Q: The Xcc1710-like domain-containing protein offers a hydrophobic loop beside a strand with polar backbone groups and nearby aspartates. How does a binder cover the greasy part while satisfying the polar one?

The target is: MKLHADQPQSLNTVTGYGPGYIEINAIRHETAVLVMPEGNVEPWPVSRFEDLEPAHFEALLKKSPEVVLLGTGSTLRFPHPRLTAALSRLHIGVDAMDLQAACRTYNILMAEGRKVAAVLLVEPAA

The starting minibinder, 64 residues long, is: MTIIEKFIEYLMKNYGFSRASFLRYFEEKKREMPELKGLSREEAYKRIAEELLPPYWEMFLKSQ

A model of the two together, with the target as the first chain:
């Protein structure tokens, strides 16, 4: 029988969001981010929903996520199926949500131990 | 099952959308589109799918 105390790994947790920012582990990000439960929070090189290209989603394949969340900002918008086709062919779902829903759902999936990748757009503050 | 229920299930299975996200979108667009007032929920959702989600709607119809 193996007894050990787990060293808690610091999981990336969304700790806040608002106009023009997303806060992860109490650190503000003012541009779009890729966040997974483990690893570094990475910039995602997309400023606006309208600028999404297939390559932005294809870059997620090397992360081997079980599920992808697309945070579309203040309003929910669905990406064209052409954009996510590479993920769909591998049966990796991409769920689209507004910012609030995406942040909450990410934290839930992260806490459940799911290998979630959230790509969260940050709209400029008005 | 209605055609919209089949459409939602198709999108959940093939693209990973949640039912809740999809229903929220449909209700938001229904409120924004006064031409949909007086239509049943099913008819309003079908109009929204046809007009605002044509690539998904077309792929769904081909899959039938």
């Amino acid at each position: 029988m193996k007894l050990h105390a787990d060293q808690p790994q610091s999981l990336n947790t969304v700790t806040g969001y608002g106009p023009g920012y997303i806060e992860i582990n109490a650190i503000r990000h003012e541009t779009a981010v890729l966040v997974m439960p483990e690893g570094n929070v990475e910039p995602w090189p997309v400023s606006r929903f309208e600028d999404l290209e297939p390559a932005h989603f294809e870059a997620l394949l090397k992360k081997s996520p079980e599920v992808v969340l697309l945070g579309t900002g203040s309003t929910l918008r669905f990406p064209h199926p052409r954009l996510t086709a590479a993920l769909s062919r591998l049966h990796i779902g991409v769920d689209a949500m507004d910012l609030q829903a995406a942040c909450r759902t990410y934290n839930i999936l992260m806490a459940e131990g799911r290998k979630v990748a959230a790509v969260l757009l940050v709209e400029p503050a008005a | 099952m209605t055609i919209i229920e089949k459409f939602i299930e198709y999108l959940m299975k093939n693209y990973g959308f949640s039912r809740a996200s999809f229903l929220r979108y449909f209700e938001e667009k229904k409120r924004e589109m006064p031409e949909l007032k007086g239509l049943s929920r099913e008819e309003a959702y079908k109009r929204i799918a046809e007009e605002l989600l044509p690539p998904y709607w077309e792929m769904f119809l081909k899959s039938q």

A: Binder residues F17, F22, Y25 and L53 surround target F78, while Y15, P55, Y56 and M59 cover target P81. Binder Y15, S18 and S21 hydrogen-bond to the target strand at V94, D95 and A96. All structures and outcomes here are computed predictions, untested by experiment.

Q: Does E28A/Y56F gain or lose affinity compared with the start?

A: It loses a great deal of predicted affinity, and no reliable bound arrangement emerges. Binder E28 only grazes target T75, whereas Y56, in helix 4, hydrogen-bonds to the target's P79 backbone. Losing that hydroxyl is a plausible cause, though the mutations come together.

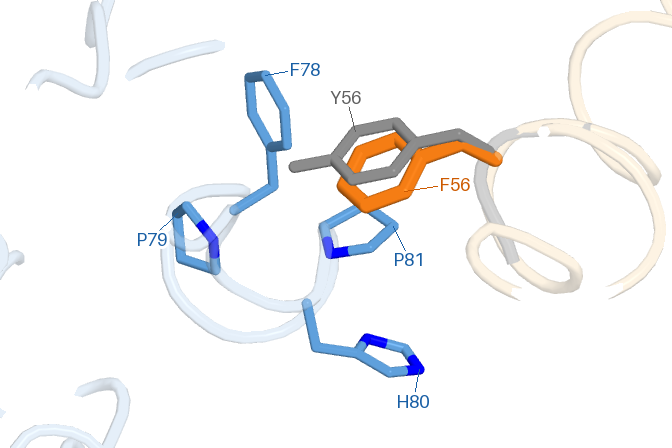
Y56F overlaid on the earlier pose near target P79 and P81, with the old side chain gray, the new one orange and target residues blue. Dashes in these pictures mark polar contacts in a single prediction; some don't hold up in repeat predictions, and the text doesn't count them.

Q: Were the binder to carry E28Q, how would it fare?

A: Likely on par with the start, which stays. The neutral glutamine in helix 2 merely brushes target T75 and L76, suggesting that little depends on this charge.

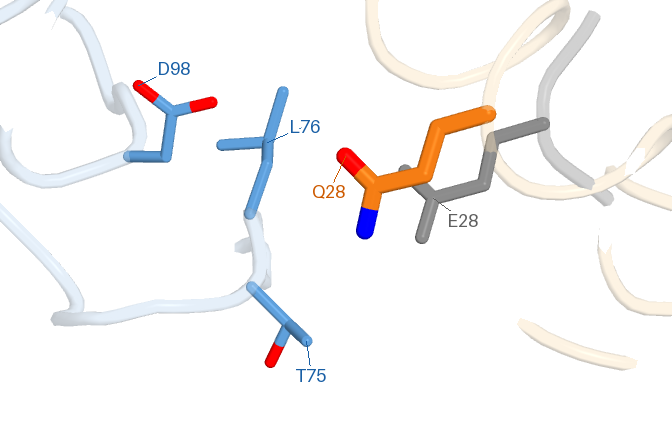
E28Q beside target T75, L76 and D98.

Q: Evaluate F17Y/Y56V: better, worse or equivalent?

A: A far worse binder in prediction, with no dependable placement. Binder loop residue 17 gains a hydroxyl near hydrophobic target F78, and valine cannot reproduce Y56's hydrogen bond to target P79. Either could be responsible.

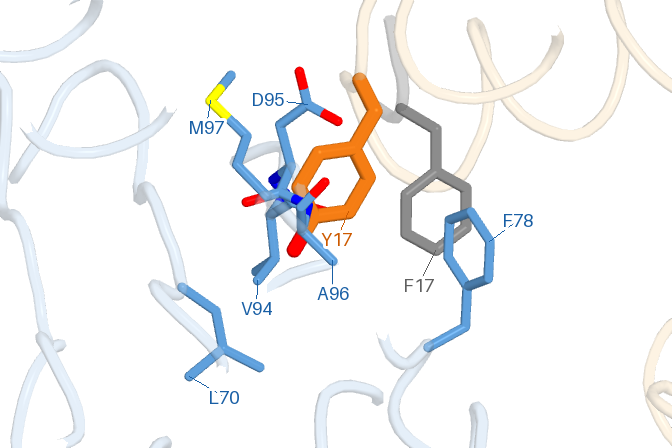
F17Y overlaid on the earlier pose near target L70, F78 and V94 to M97.

Q: Does E28N/P55H gain or lose affinity?

A: Neither; predicted affinity is conserved, so the start stays. Binder N28 makes no lasting contact. H55 keeps proline's packing against target H80 and P81 and adds a hydrogen bond to H80, without net benefit for the pair.

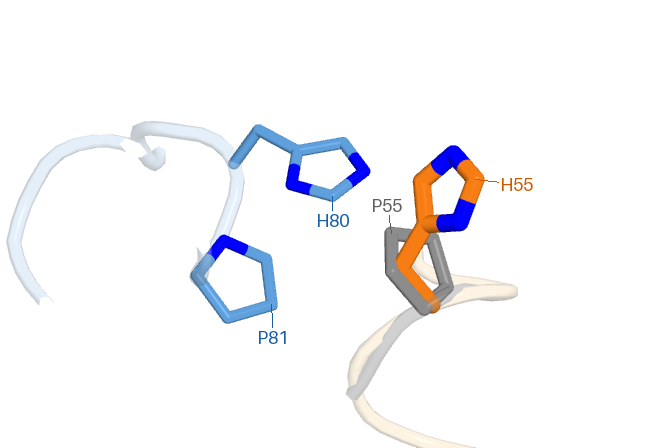
P55H beside target H80 and P81.

Q: How would Y25M fare?

A: Likely far worse than the start, with no convincing complex. Binder Y25, in helix 2, lies against target L76 and F78. Methionine is hydrophobic too, but its flexible chain probably cannot replace a broad ring.

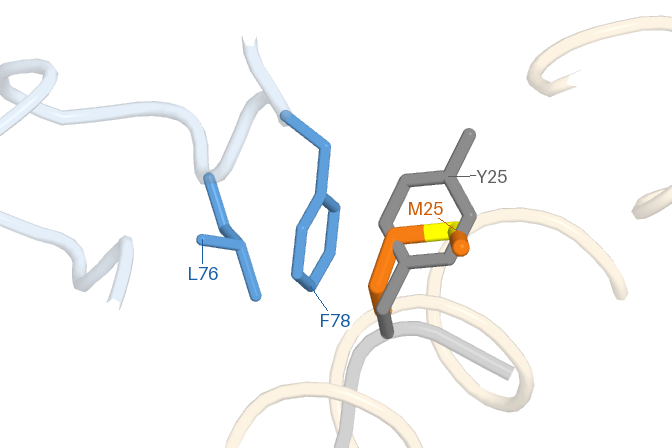
Y25M beside target L76 and F78.

Q: Is S18N better, worse or equivalent?

A: Far worse, as modelled, and its placement is uncertain. Binder loop residue S18 hydrogen-bonds to target D95 through both backbone and side chain. Asparagine may be too large for that close arrangement.

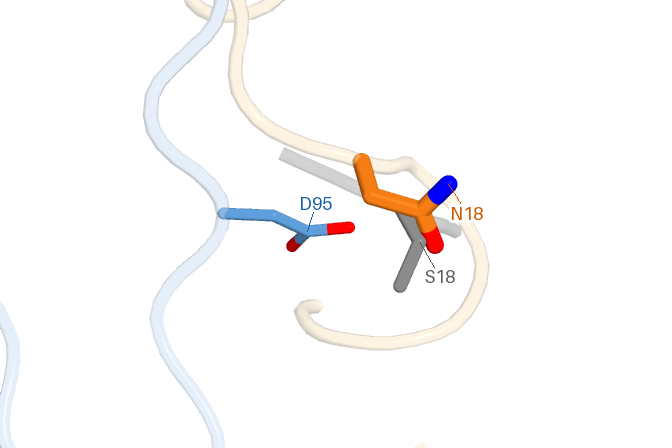
S18N beside target D95.

Q: Does Y15F/R24K gain or lose affinity?

A: It gains substantially in predicted affinity and becomes the best design so far. Binder F15, in helix 1, keeps tyrosine's packing on target P81 and backbone hydrogen bond with V94. Where binder R24 only skims target A101, K24 forms a salt bridge with target D98. That charge pair may help, but neither mutation is isolated. Both carry forward.

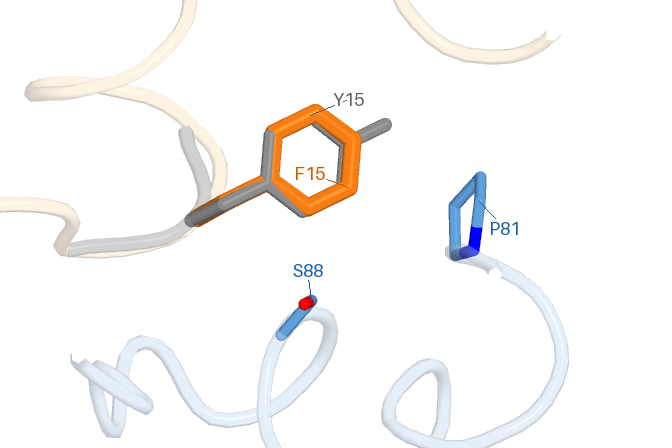
Y15F beside target P81 and S88.

Q: Were this new design to carry Y25D, how would it fare?

A: Likely far worse, with no reliable pose. Aspartate removes the ring covering target L76 and F78 and substitutes a charge that is probably costly to bury.

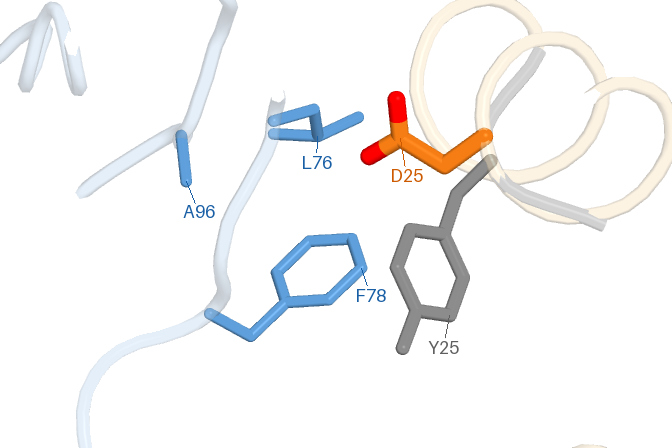
Y25D overlaid on the earlier pose near target L76, F78 and A96.

Q: Evaluate S18T against the best design so far.

A: A far worse predicted binder. Threonine keeps both hydrogen bonds to target D95 and also packs against it, so the contacts don't explain the drop. The extra methyl might strain the binder's loop.

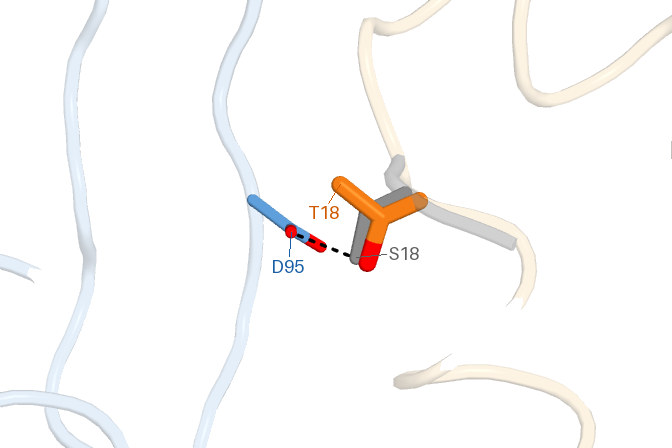
S18T beside target D95.

Q: Does E28K gain or lose affinity?

A: Neither, by prediction, and it isn't kept. In the best design so far, binder E28 sits near the similarly negative target D98. Lysine removes that pairing but finds no steady partner, so the repulsion seems unimportant.

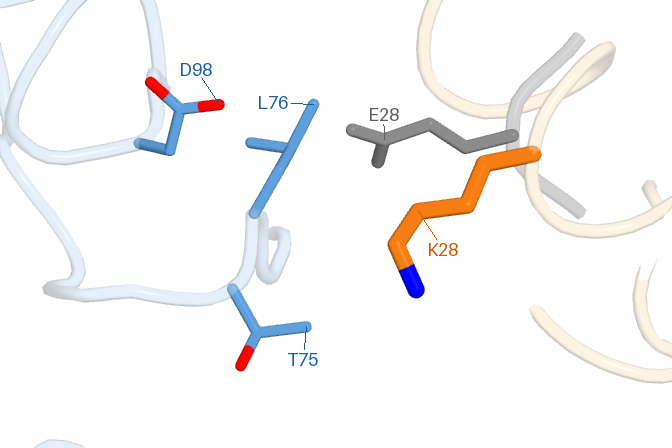
E28K beside target T75, L76 and D98.

Q: How would E28N fare instead?

A: Likely on par, so E28 stays. Asparagine also removes the charge near target D98 without making a lasting contact, consistent with a peripheral position.

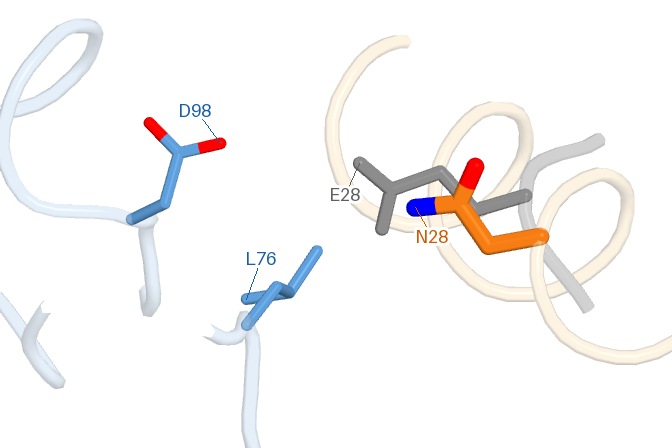
E28N beside target L76 and D98.

Q: Is Y25E better, worse or equivalent?

A: Far worse in prediction, with no trustworthy placement. Glutamate reaches farther than aspartate, but its carboxylate presumably suits target L76 and F78 just as poorly.

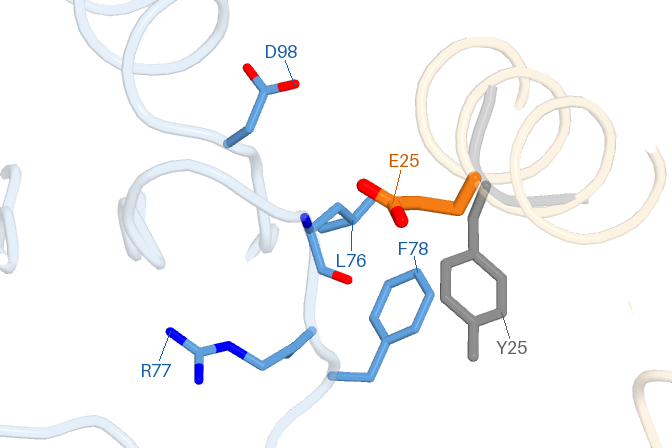
Y25E overlaid on the earlier pose near target L76, R77, F78 and D98.

Q: Does P55A gain or lose affinity?

A: It gains predicted affinity and carries forward. Alanine touches target H80 and P81 just as proline does, so the contacts offer no explanation. A small residue with a backbone NH may let binder helix 4 settle more comfortably.

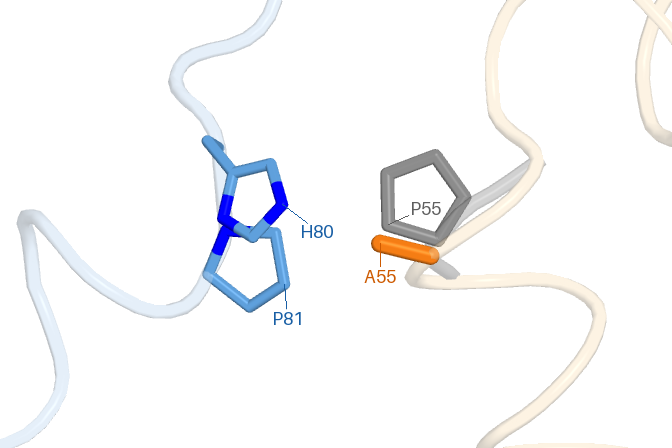
P55A beside target H80 and P81.

Q: Were the binder also to carry S18P, how would it fare?

A: Likely far worse, without a dependable complex. Proline has neither serine's hydroxyl nor its backbone NH, so it presumably forfeits both hydrogen bonds to target D95.

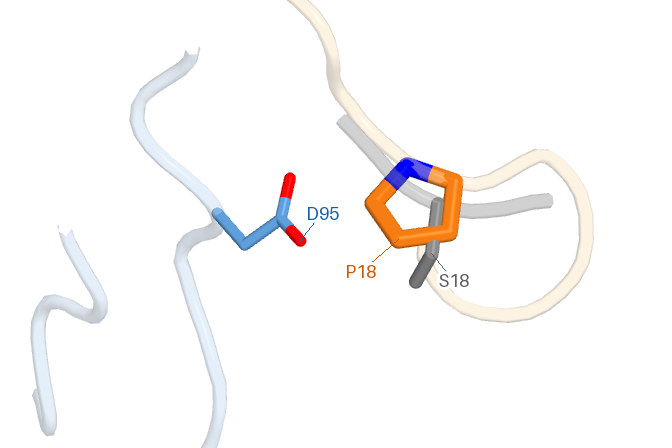
S18P beside target D95.

Q: Evaluate F22L: better, worse or equivalent?

A: A better predicted binder, and now the best design so far. Leucine in helix 2 still rests against target F78, and binder K24 gains packing on target L76. The smaller side chain may let the helix seat more snugly.

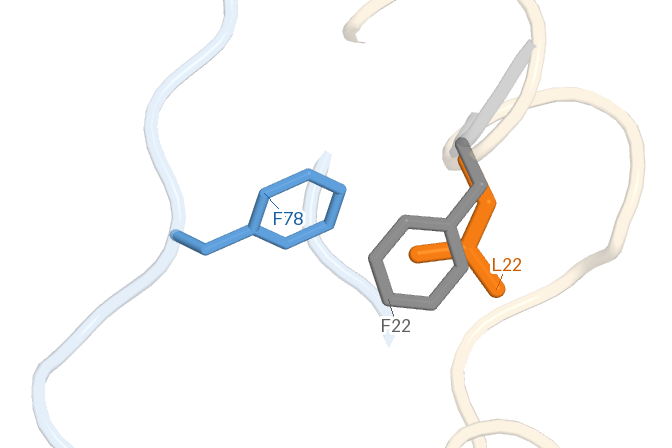
F22L beside target F78.

Q: Does K24N gain or lose affinity?

A: It loses predicted affinity. Lysine lays its hydrocarbon stem against target L76 and pairs its charge with D98. The short, neutral asparagine does neither, and binder S21 also loses its packing on target F78.

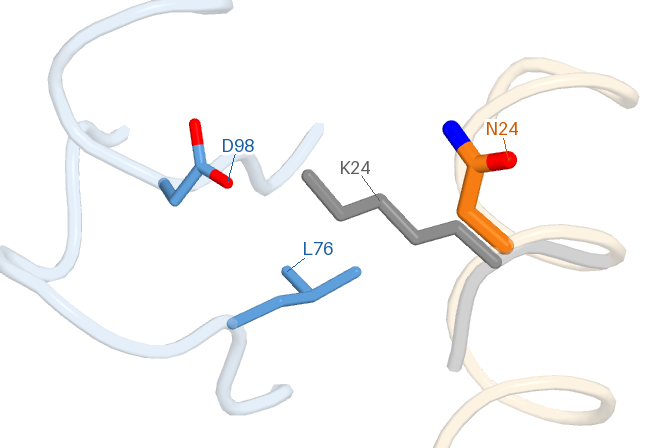
K24N beside target L76 and D98.

Q: How would Y25I fare?

A: Likely far worse, with no convincing bound arrangement. Branched isoleucine apparently cannot cover target L76 and F78 as tyrosine does. Together with methionine, it suggests that hydrophobicity alone is insufficient.

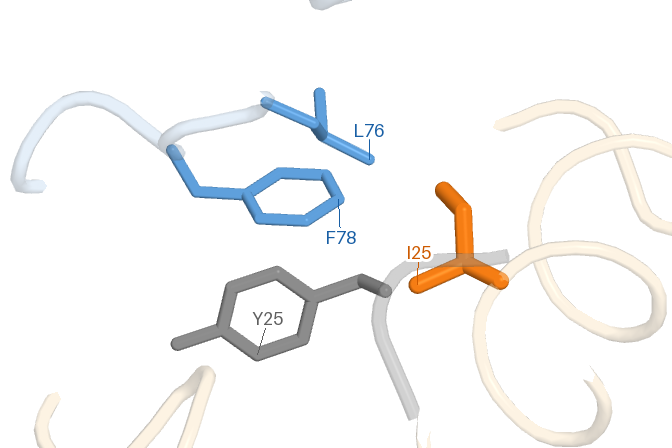
Y25I beside target L76 and F78.

Q: Is S21N better, worse or equivalent?

A: Worse, as modelled. Binder S21, in helix 2, touches target F78 and hydrogen-bonds to D95 and the A96 backbone. Asparagine retains only the D95 bond, and binder K24 loses its packing on target L76, perhaps because the extra bulk nudges the helix away.

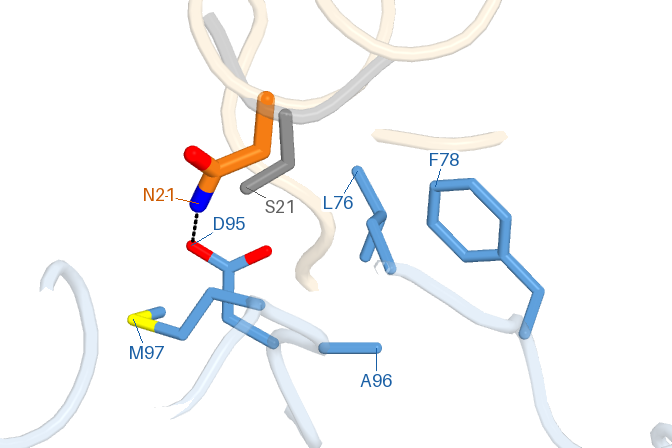
S21N beside target L76, F78, D95 and A96.

Q: Does L22F/L53F gain or lose affinity?

A: It loses heavily in predicted affinity and cannot be placed reliably. Both binder leucines pack against target F78. Because the otherwise identical design with F22 and L53 does hold a pose, the new ring at loop position 53 probably overcrowds the pocket, at least alongside F22.

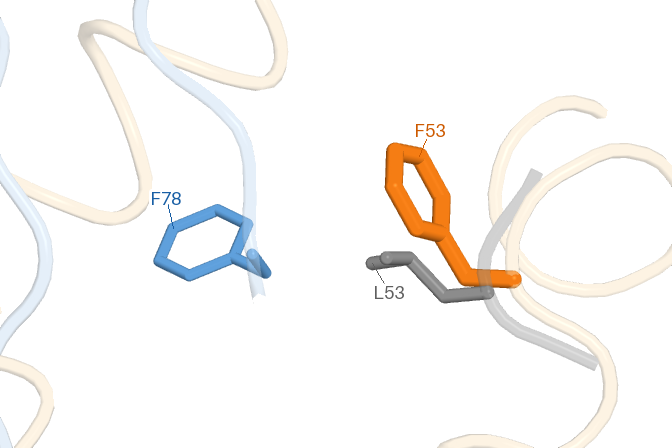
L53F overlaid on the earlier pose near target F78.

Q: Which design is best overall?

A: Y15F/F22L/R24K/P55A, which is predicted to bind far better than the start and has a confidently modelled interface. Its sequence is: MTIIEKFIEYLMKNFGFSRASLLKYFEEKKREMPELKGLSREEAYKRIAEELLPAYWEMFLKSQ

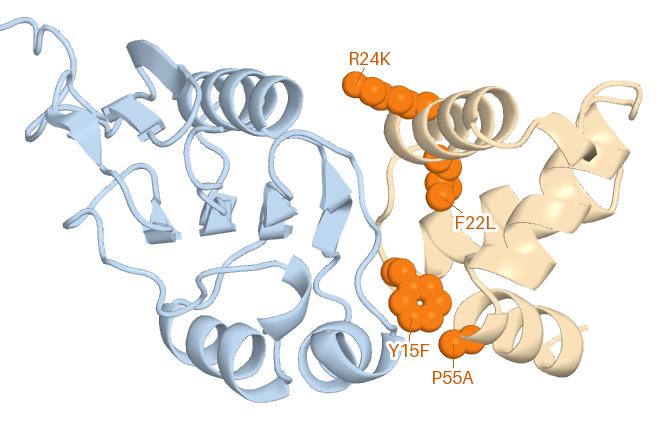
The final complex, with the target pale blue, the binder pale orange and the Y15F/F22L/R24K/P55A side chains as orange spheres.

Q: What does this target want from a binder?

A: The predictions favor a fitted hydrophobic pocket around target F78, built from binder F17, L22, Y25 and L53. They favor keeping tyrosine at 25 over aliphatic or acidic replacements, and avoiding extra rings at 22 and 53. Over target P81, they favor binder F15, a small alanine at 55, M59 and Y56, whose hydroxyl reaches the target's P79 backbone, although positions 15, 17 and 56 change only in paired mutations and 59 is never varied.

On the polar side, they favor small serines at binder 18 and 21 to meet target D95 and A96, with even threonine disfavored at 18. At binder 24, they favor a lysine long enough to touch target L76 and pair with D98. Binder position 28 appears to tolerate varied polar side chains and contribute little.